Side-chain preferences of a nanobody directed at a bacterial 3-oxoacid CoA-transferase

The surface that the nanobody covers on this bacterial 3-oxoacid CoA-transferase is made largely of loops, with contributions from helices and strands. It combines nonpolar patches of methionine, alanine, proline and isoleucine with charged side chains and exposed backbone, and it takes in the tail of the enzyme's chain. All structures and effects on binding described here are inferred by computation, and none has been measured.

The target sequence is: MADYNAMELMICVAARNLENGATVVVGTGAPCAAAMLSQKTHSPNLTIMFEAGGVAPILPSMPISVGDSRTFHKAILASSMPDIMETCQRGMVDYTFLGGAQIDMYGNINSTMIGANHAKPKVRFPGSGGANDLASLCWRTMVMTPQDSKRFTDKIDFITSPGYLSGGNSRYEAGLPKGTGPYRIITNMAIMGFDDTSKRMKVLNINPGYNRTDIQDNCGFELLWADRITETEPPHEEELRILREEVDPHRYIIGR

The starting nanobody sequence is: QVQLQESGGGLVQAGGSLRLSCTTSGFTDGINIISWFRQAPGEEREFVGAIRIDQGGTDYADSVEGRFTISRDNAKNTFYLQMNSLKTEDTAVYYCARPKFDFFRVYYESDYDVWGQGTQVTVSS

Computed backbone of the complex, before any changes:
């Protein structure tokens, strides 16, 4: 008898993983809600940057789209998409959220196409023009996504956003900055991180209502498991109140 | 409970146009995305495109980009798939669907839990 839905839990979890004083680049939707929730709870000095170029806005309400005039309301510096990418290249952005159709055990993401035949792909996405730069140059990348074995697969068709490549030190050996890479994968079933040595995806927490079998059966590769697995902390009453009343009062993102 | 119903399918010559409709009912939770899928005989359902209900943003599969357009009639809770420059390869049963979760970039059939019954589109040479 949960008093919250899966989207609310995932947004709360994402918000908890953002740090006070950090910088984060978001689009609209769940990542924006998570950044706002974090800023309204434990991270009052979180700097939120939008892909449309707003920096550190004081938002009166949840923006509906990336081009929404509310993303520029009281912005400290209004900037263009190229300026946000240049900031990422200088190593000034702590967090960003990525999405994709496929993710492998090393956190490599495909958001370009799905299908074995690149000449006739089943789906080819409009590019997130900065996804490669964000994945390459931000300190920590996170993903909020549903979990199933088609999406979580060791047979990734193309790498749009590099994670830890082939594991170990391969990301650094490929010339990507040391200390950067995948941080958390947040699903409807679990919270995953990455092993410090092998760089393989590792389950850290199990969401309420799920077990190890559920999580492994919905992943197309063998997951690692932290030595101490705990249940994901459910949303707190204050997190839910702020999310429902201040961040997303019309329930465009959290639904019902 | 949300229910979806497609209509507007039929026979059309290559190069022609057709508009499909998806009528929604039971719209009582915060559904933000309606998507179109299609299924040719002997194949799996494939993503065609999506629209975010409250934001109007659209996403399209590469095979239909520039030819298909998804839109909404806010007053009627109806979504449209306008298909132009149709090719014989577009022949399929077309479905509208609602995802289980309002995540970015929900592209797999398994991301969806509510489906319409489908409407046949046949493109002749």
């Amino acid at each position: 008898m949960a008093d919250y839905n899966a989207m609310e839990l995932m947004i709360c979890v994402a918000a908890r993983n953002l740090e006070n004083g950090a910088t984060v680049v978001v689009g609209t939707g769940a990542p924006c809600a998570a950044a706002m929730l974090s800023q309204k709870t434990h991270s009052p000095n979180l700097t939120i940057m939008f892909e449309a170029g707003g920096v550190a806005p004081i938002l009166p309400s949840m923006p509906i789209s990336v081009g929404d005039s509310r993303t520029f309301h009281k912005a400290i510096l209004a900037s263009s998409m190229p300026d946000i990418m240049e900031t990422c290249q200088r190593g000034m952005v702590d967090y960003t959220f990525l999405g994709g159709a496929q993710i492998d055990m090393y956190g490599n993401i495909n958001s370009t196409m799905i299908g074995a035949n690149h000449a006739k792909p089943k789906v080819r996405f409009p590019g997130s023009g900065g996804a490669n730069d964000l994945a390459s140059l931000c300190w920590r990348t996170m993903v909020m996504t549903p979990q199933d074995s088609k999406r979580f697969t060791d047979k990734i068709d193309f790498i749009t956003s590099p994670g830890y490549l082939s594991g170990g030190n391969s990301r650094y050996e490929a010339g990507l900055p040391k200390g950067t890479g995948p941080y958390r994968i947040i699903t409807n079933m679990a919270i995953m991180g990455f092993d410090d040595t092998s760089k393989r995806m590792k389950v850290l927490n199990i969401n309420p209502g799920y077990n190890r079998t559920d999580i492994q059966d919905n992943c197309g590769f063998e997951l690692l498991w932290a030595d101490r697995i705990t249940e994901t902390e459910p949303p707190h009453e204050e997190e839910l109140r702020i999310l429902r009343e201040e961040v997303d009062p019309h329930r465009y993102i959290i639904g019902r | 409970q949300v229910q979806l119903q497609e209509s507007g399918g039929g026979l059309v010559q290559a190069g022609g146009s057709l508009r499909l409709s998806c009528t929604t009912s039971g719209f009582t939770d915060g559904i933000n995305i309606i998507s179109w899928f299609r299924q040719a005989p002997g194949e799996e359902r494939e993503f065609v495109g999506a629209i975010r209900i409250d934001q109007g943003g659209t996403d399209y599969a590469d095979s239909v980009e520039g030819r298909f357009t998804i839109s909404r009639d806010n007053a009627k809770n109806t979504f449209y798939l306008q298909m132009n420059s149709l090719k014989t390869e577009d022949t399929a049963v077309y479905y509208c669907a609602r995802p289980k979760f309002d995540f970015f970039r929900v592209y797999y059939e398994s991301d969806y839990d509510v489906w319409g019954q489908g409407t046949q589109v046949t493109v002749s040479s």

Residues are numbered sequentially along each chain, without an antibody numbering scheme. In the starting model, much of the contact comes from the third complementarity-determining region (CDR3), with support from CDR1, CDR2 and the framework. Each step makes one mutation in the running best and compares the variant with it.

The first step, arginine 52 to tryptophan in CDR2, is predicted to be damaging. The binder's Arg52 has no consistent contact with the target, yet with Trp52 the nanobody can no longer be placed reliably. No lost contact explains this, although a bulky ring might disturb the neighbouring binder loops. The starting design remains the running best.

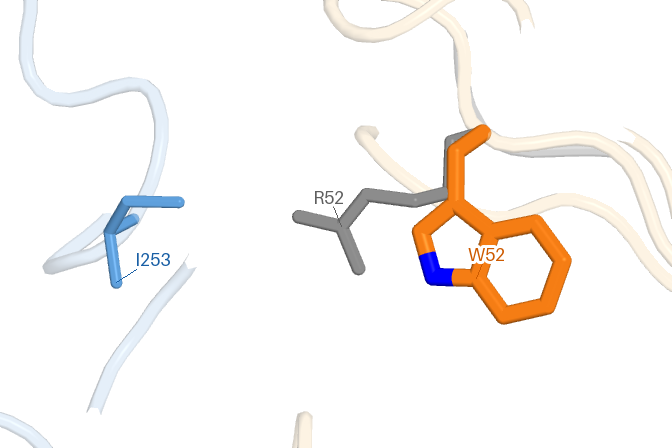
Arginine 52 (gray) to tryptophan (orange), with the variant laid onto the earlier design's pose and the target's Ile253 in blue. Each close-up shows one of several predicted models, with close polar atoms joined by dashes; only those that persist from model to model count as bonds in the text.

In CDR3, changing aspartate 102 to isoleucine is predicted to be damaging. Asp102 only grazes the target's Met7, Tyr252 and Ile253. These neighbours might seem to invite a hydrophobic side chain, but the variant has no dependable modelled position on the target. One possibility is that this point in the loop suits a small polar residue better than a branched nonpolar one. Asp102 stays.

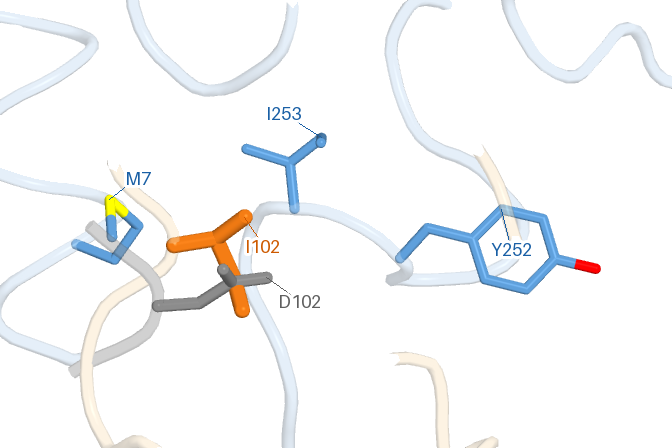
Aspartate 102 to isoleucine, beside the target's Met7, Tyr252 and Ile253.

The next mutation, serine 110 to arginine in CDR3, is also predicted to be damaging. Ser110 forms a hydrogen bond with the target's Asp148. Arginine could in principle make a salt bridge there, but the modelled complex becomes too uncertain for its contacts to be read. The long side chain may be hard to accommodate where a short one already reaches, and the mutation is dropped.

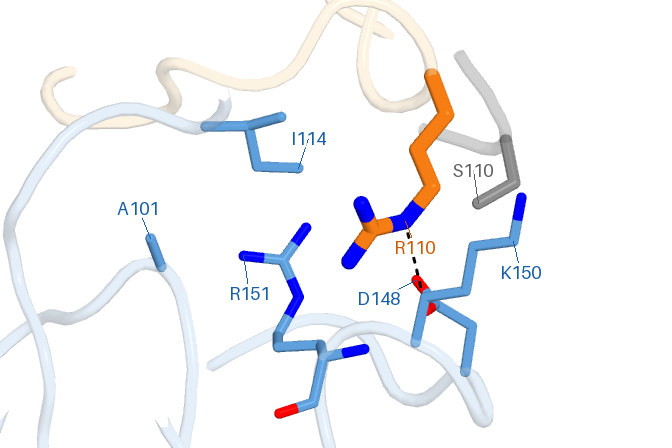
Serine 110 to arginine, with the target's Ala101, Ile114, Asp148, Lys150 and Arg151.

Back in CDR2, arginine 52 to phenylalanine is predicted to be damaging. As with tryptophan, a residue without a steady partner on the target gives way to an aromatic ring, and no convincing placement results. The two variants together suggest an indirect role for Arg52, perhaps in maintaining the shape of the nanobody's own surface. The arginine is retained.

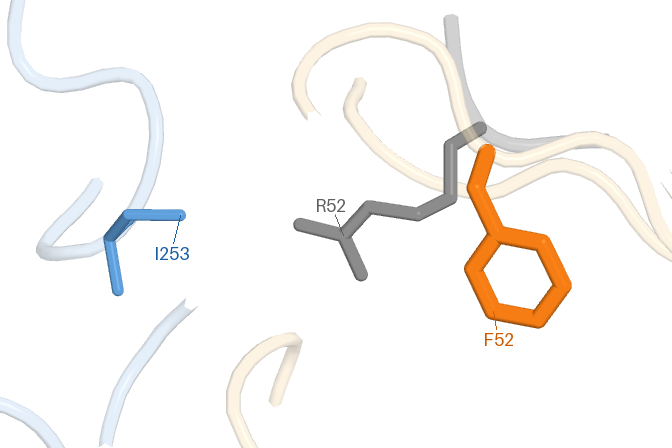
Arginine 52 to phenylalanine, superimposed on the earlier design's pose near the target's Ile253.

For glutamine 55 to tyrosine, in the same loop, the predicted effect is damaging. Gln55 rests against the target's Ile64, whereas the tyrosine variant has no trustworthy docked arrangement. A rigid ring may fit this loop surface less readily than a slender, flexible amide. The running best is still the starting design.

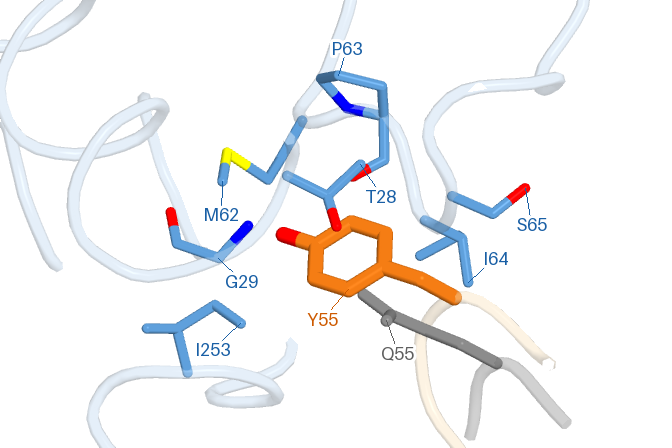
Glutamine 55 to tyrosine, overlaid on the earlier design's pose among target residues including Thr28, Ile64, Ser65 and Ile253.

The sixth step changes threonine 28 to glutamine in CDR1 and is predicted to be tolerated, with no clear gain or loss. The binder's Thr28 makes a backbone hydrogen bond to the target's Arg256, while Gln28 has no lasting contact. The nanobody also shifts, and its framework Phe47 leaves the target's Val123. Both contacts therefore appear dispensable, but the mutation offers no benefit and is not carried forward.

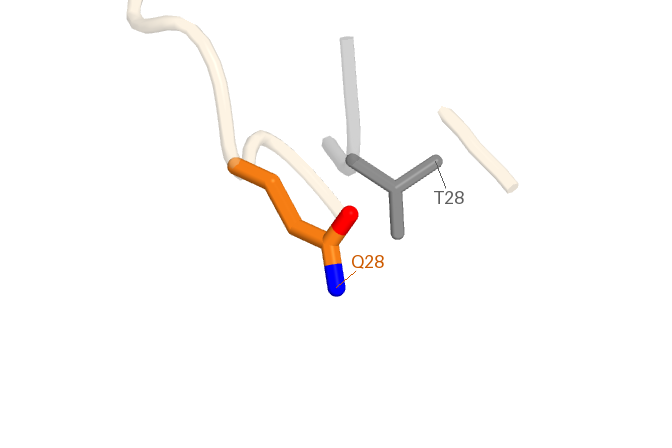
Threonine 28 to glutamine in the binder, with no target residue near enough to be drawn.

Mutating aspartate 54 to leucine in CDR2 is predicted to be advantageous. Both side chains lie against the target's Tyr252, but leucine offers the ring a nonpolar surface and probably avoids the cost of partly burying a carboxylate. Elsewhere, the binder's Asp113 gains a salt bridge with the target's Arg256. The binder's Arg98 also comes to rest against Arg256, although this brings like charges close together. The benefit may thus be partly local and partly an adjustment around the target's tail. The Leu54 variant becomes the running best.

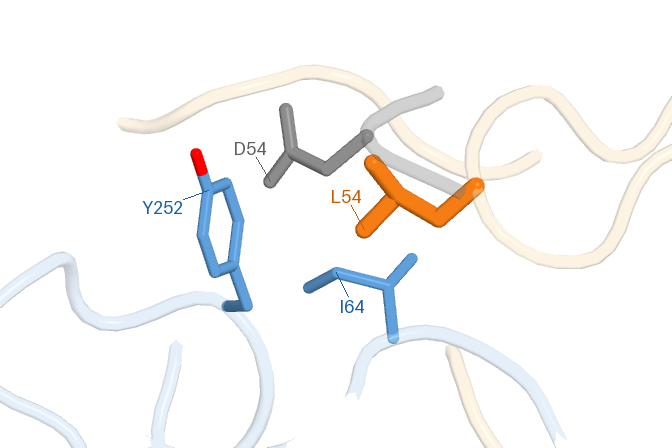
Aspartate 54 to leucine, next to the target's Ile64 and Tyr252.

On this background, aspartate 102 to serine is predicted to be tolerated and essentially neutral. Asp102 has no persistent target contact in the running best, and Ser102 makes none either. Set beside the isoleucine result, obtained before Leu54 was present, this suggests that small size or polarity matters more here than negative charge. The running best keeps its aspartate.

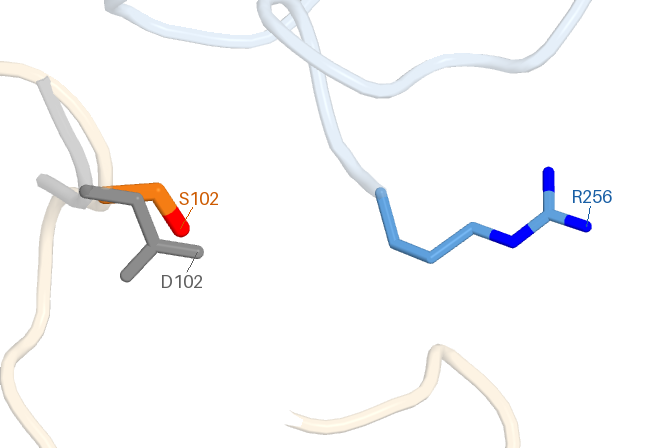
Aspartate 102 to serine, shown with the target's Arg256.

The ninth step, tyrosine 107 to tryptophan in CDR3, is predicted to be tolerated without improving the design. Tyr107 sits against the target's Ile114 and Phe125, and the larger indole keeps both while reaching the target's Ala101. However, the binder's Arg105 loses contact with the target's Gly100, and the binder's Tyr108 loses its hydrogen bond to the Ala101 backbone. These gains and losses plausibly cancel, and the mutation is set aside.

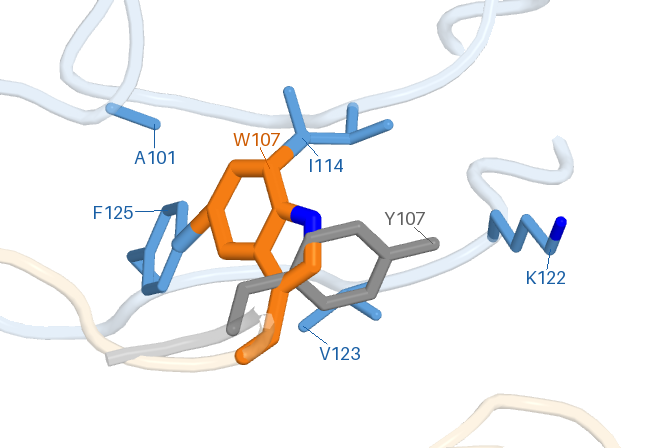
Tyrosine 107 to tryptophan, among the target's Ala101, Ile114, Lys122, Val123 and Phe125.

Changing tyrosine 107 to phenylalanine is likewise predicted to be tolerated, leaving the design about level. Without its hydroxyl, the ring touches the target's Ala101 in place of Ile114 and Phe125, and the binder's Arg98 no longer leans on the target's Arg256. The position seems to accept different aromatic rings with somewhat different contacts. Tyr107 remains in the running best.

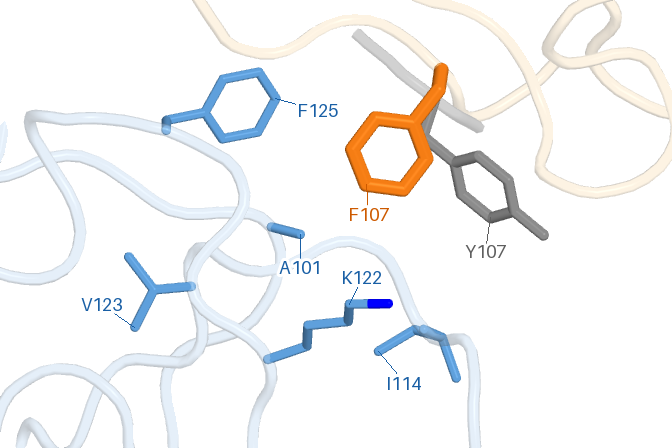
Tyrosine 107 to phenylalanine, with the target's Ala101, Ile114, Lys122, Val123 and Phe125.

At the adjacent CDR3 position, valine 106 to leucine is predicted to be strongly advantageous. Val106 has no stable contact with the target, and Leu106 only brushes the target's Pro146 and Arg151, which seems too little to explain so large an effect. Its neighbours gain packing, however: the binder's Phe103 meets the target's Ala30, and the binder's Arg105 meets the target's Ala101. Leucine branches farther from the backbone than valine and may let the whole loop settle more closely. The new running best carries Leu54 and Leu106.

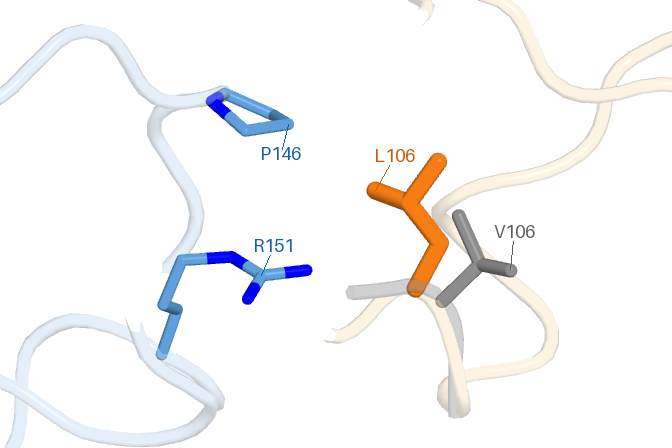
Valine 106 to leucine, near the target's Pro146 and Arg151.

A charge reversal in CDR3, arginine 105 to glutamate, is predicted to be damaging. Arg105 lies along the target's Gly100, Ala101, Ser111 and Phe125 and forms hydrogen bonds to the target backbone at Ser111 and Pro126. Glu105 keeps the bond from its own backbone to the target's Arg151, but otherwise touches only the target's Gly99 and Gly100. The nanobody shifts, and although its Tyr108 gains contact with the target's Ile114, its Asp29 and Gly30 lose interactions with Gly255, Arg256 and His250 in the target's tail. A likely cause is that glutamate is shorter and its side chain cannot donate hydrogen bonds to backbone carbonyls. Arg105 is kept.

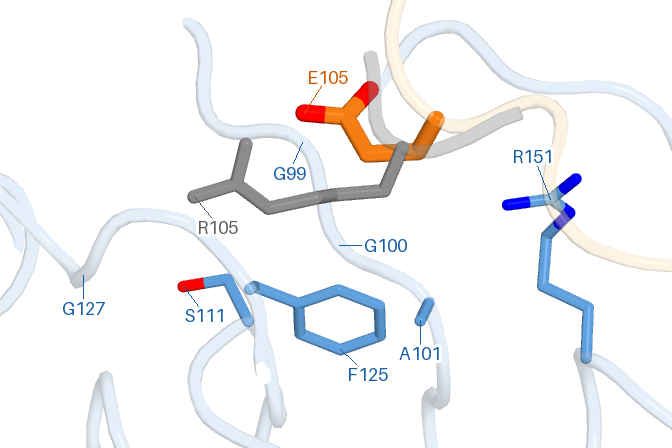
Arginine 105 to glutamate, with target residues including Gly99, Gly100, Ala101, Ser111, Phe125 and Arg151.

The mutation of phenylalanine 101 to tyrosine, also in CDR3, is predicted to be tolerated, with no appreciable change. Either ring nestles against the target's Ala6, Met7, Met10, Pro146 and Asn188, and the tyrosine adds a hydrogen bond to Asn188. That bond may only repay the cost of taking the hydroxyl out of water, so an extra polar contact need not strengthen predicted binding. The running best is unchanged.

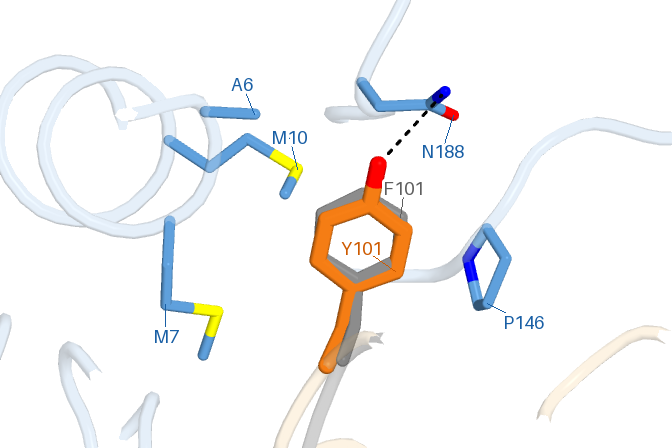
Phenylalanine 101 to tyrosine, against the target's Ala6, Met7, Met10, Pro146 and Asn188.

In the fourteenth step, serine 110 to tyrosine is predicted to be severely damaging. Ser110 now makes only glancing contact with the target's Asp148, whereas Tyr110 forms a hydrogen bond to it and presses against both it and the target's Lys150. Yet the binder's Tyr108 loses its packing against the target's Lys150 and Arg151, and the binder's Asp29 loses its hydrogen bond to the target backbone at Arg256. The new ring appears to win its contacts at the expense of more useful ones. Like the arginine variant, it points to a need for a small residue, and Ser110 stays.

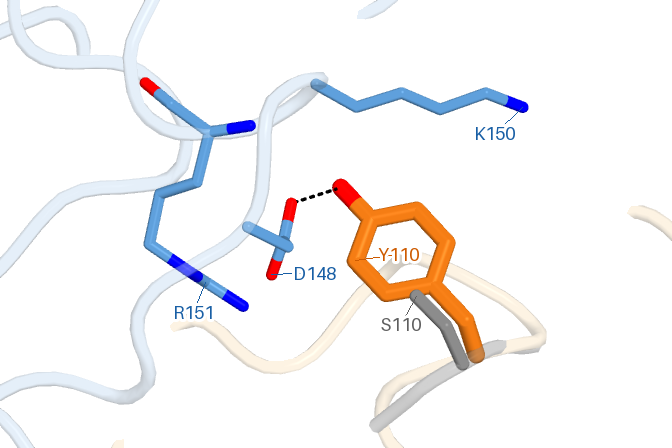
Serine 110 to tyrosine, beside the target's Asp148, Lys150 and Arg151.

Changing phenylalanine 104 to aspartate in CDR3 is predicted to be advantageous. Phe104 rests on the target's Gly99, and Asp104 gives this up for a faint contact with the target's Arg151. In CDR2, Leu54 gains packing against the target's Ile64. The carboxylate may suit the nearby positive charge, or removing the ring may let the nanobody seat itself better, but the contacts do not settle the question. The mutation is carried forward.

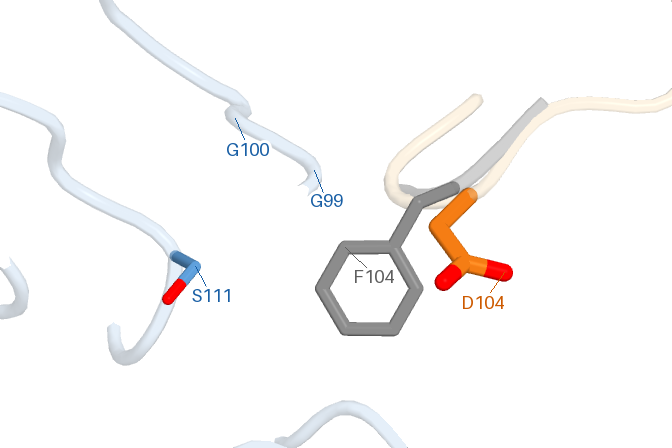
Phenylalanine 104 to aspartate, with the target's Gly99, Gly100 and Ser111.

The best design overall combines aspartate 54 to leucine, valine 106 to leucine and phenylalanine 104 to aspartate. Together, these mutations are predicted to be strongly advantageous relative to the start.

Its sequence is: QVQLQESGGGLVQAGGSLRLSCTTSGFTDGINIISWFRQAPGEEREFVGAIRILQGGTDYADSVEGRFTISRDNAKNTFYLQMNSLKTEDTAVYYCARPKFDFDRLYYESDYDVWGQGTQVTVSS

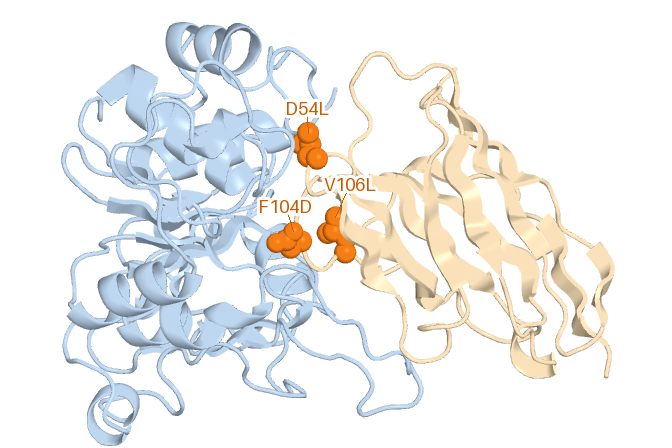
The whole final complex, with the target in pale blue, the binder in pale orange and the side chains that differ from the start as orange spheres.

The final interface is modelled with confidence, and the predictions favor a binder anchored through CDR3. Aromatic rings at binder positions 101 and 103 cover the nonpolar patch around the target's Met7, Met10 and Pro146, with phenylalanine and tyrosine serving about equally at 101. Position 105 favors arginine, whose length and hydrogen-bond donors let it lie along the target's Ala101 and Phe125 and reach the target backbone at Ser111. The binder's Tyr108 bonds to the backbone of the target's Ala101 and rests on its Lys150 and Arg151, while the binder's Asp111 pairs with that arginine despite the target's nearby Asp148. Phe103, Tyr108 and Asp111 are not varied, so their importance is inferred from contacts alone, as is that of the binder's Asp29 and Gly30 on the target's tail.

Around this core, the predictions favor leucine at binder position 54, against the target's Ile64, Tyr252 and Ile253, together with leucine over valine at 106 and aspartate over phenylalanine at 104. Any of the aromatic rings tried will serve at 107, while 102 and 110 do best with small polar residues. The predictions argue against aromatic replacements for Arg52, tyrosine in place of Gln55 (which in the final model forms a hydrogen bond with the target's Thr28), isoleucine at 102, a negative charge at 105, and a large side chain at 110, even one that makes new contacts of its own.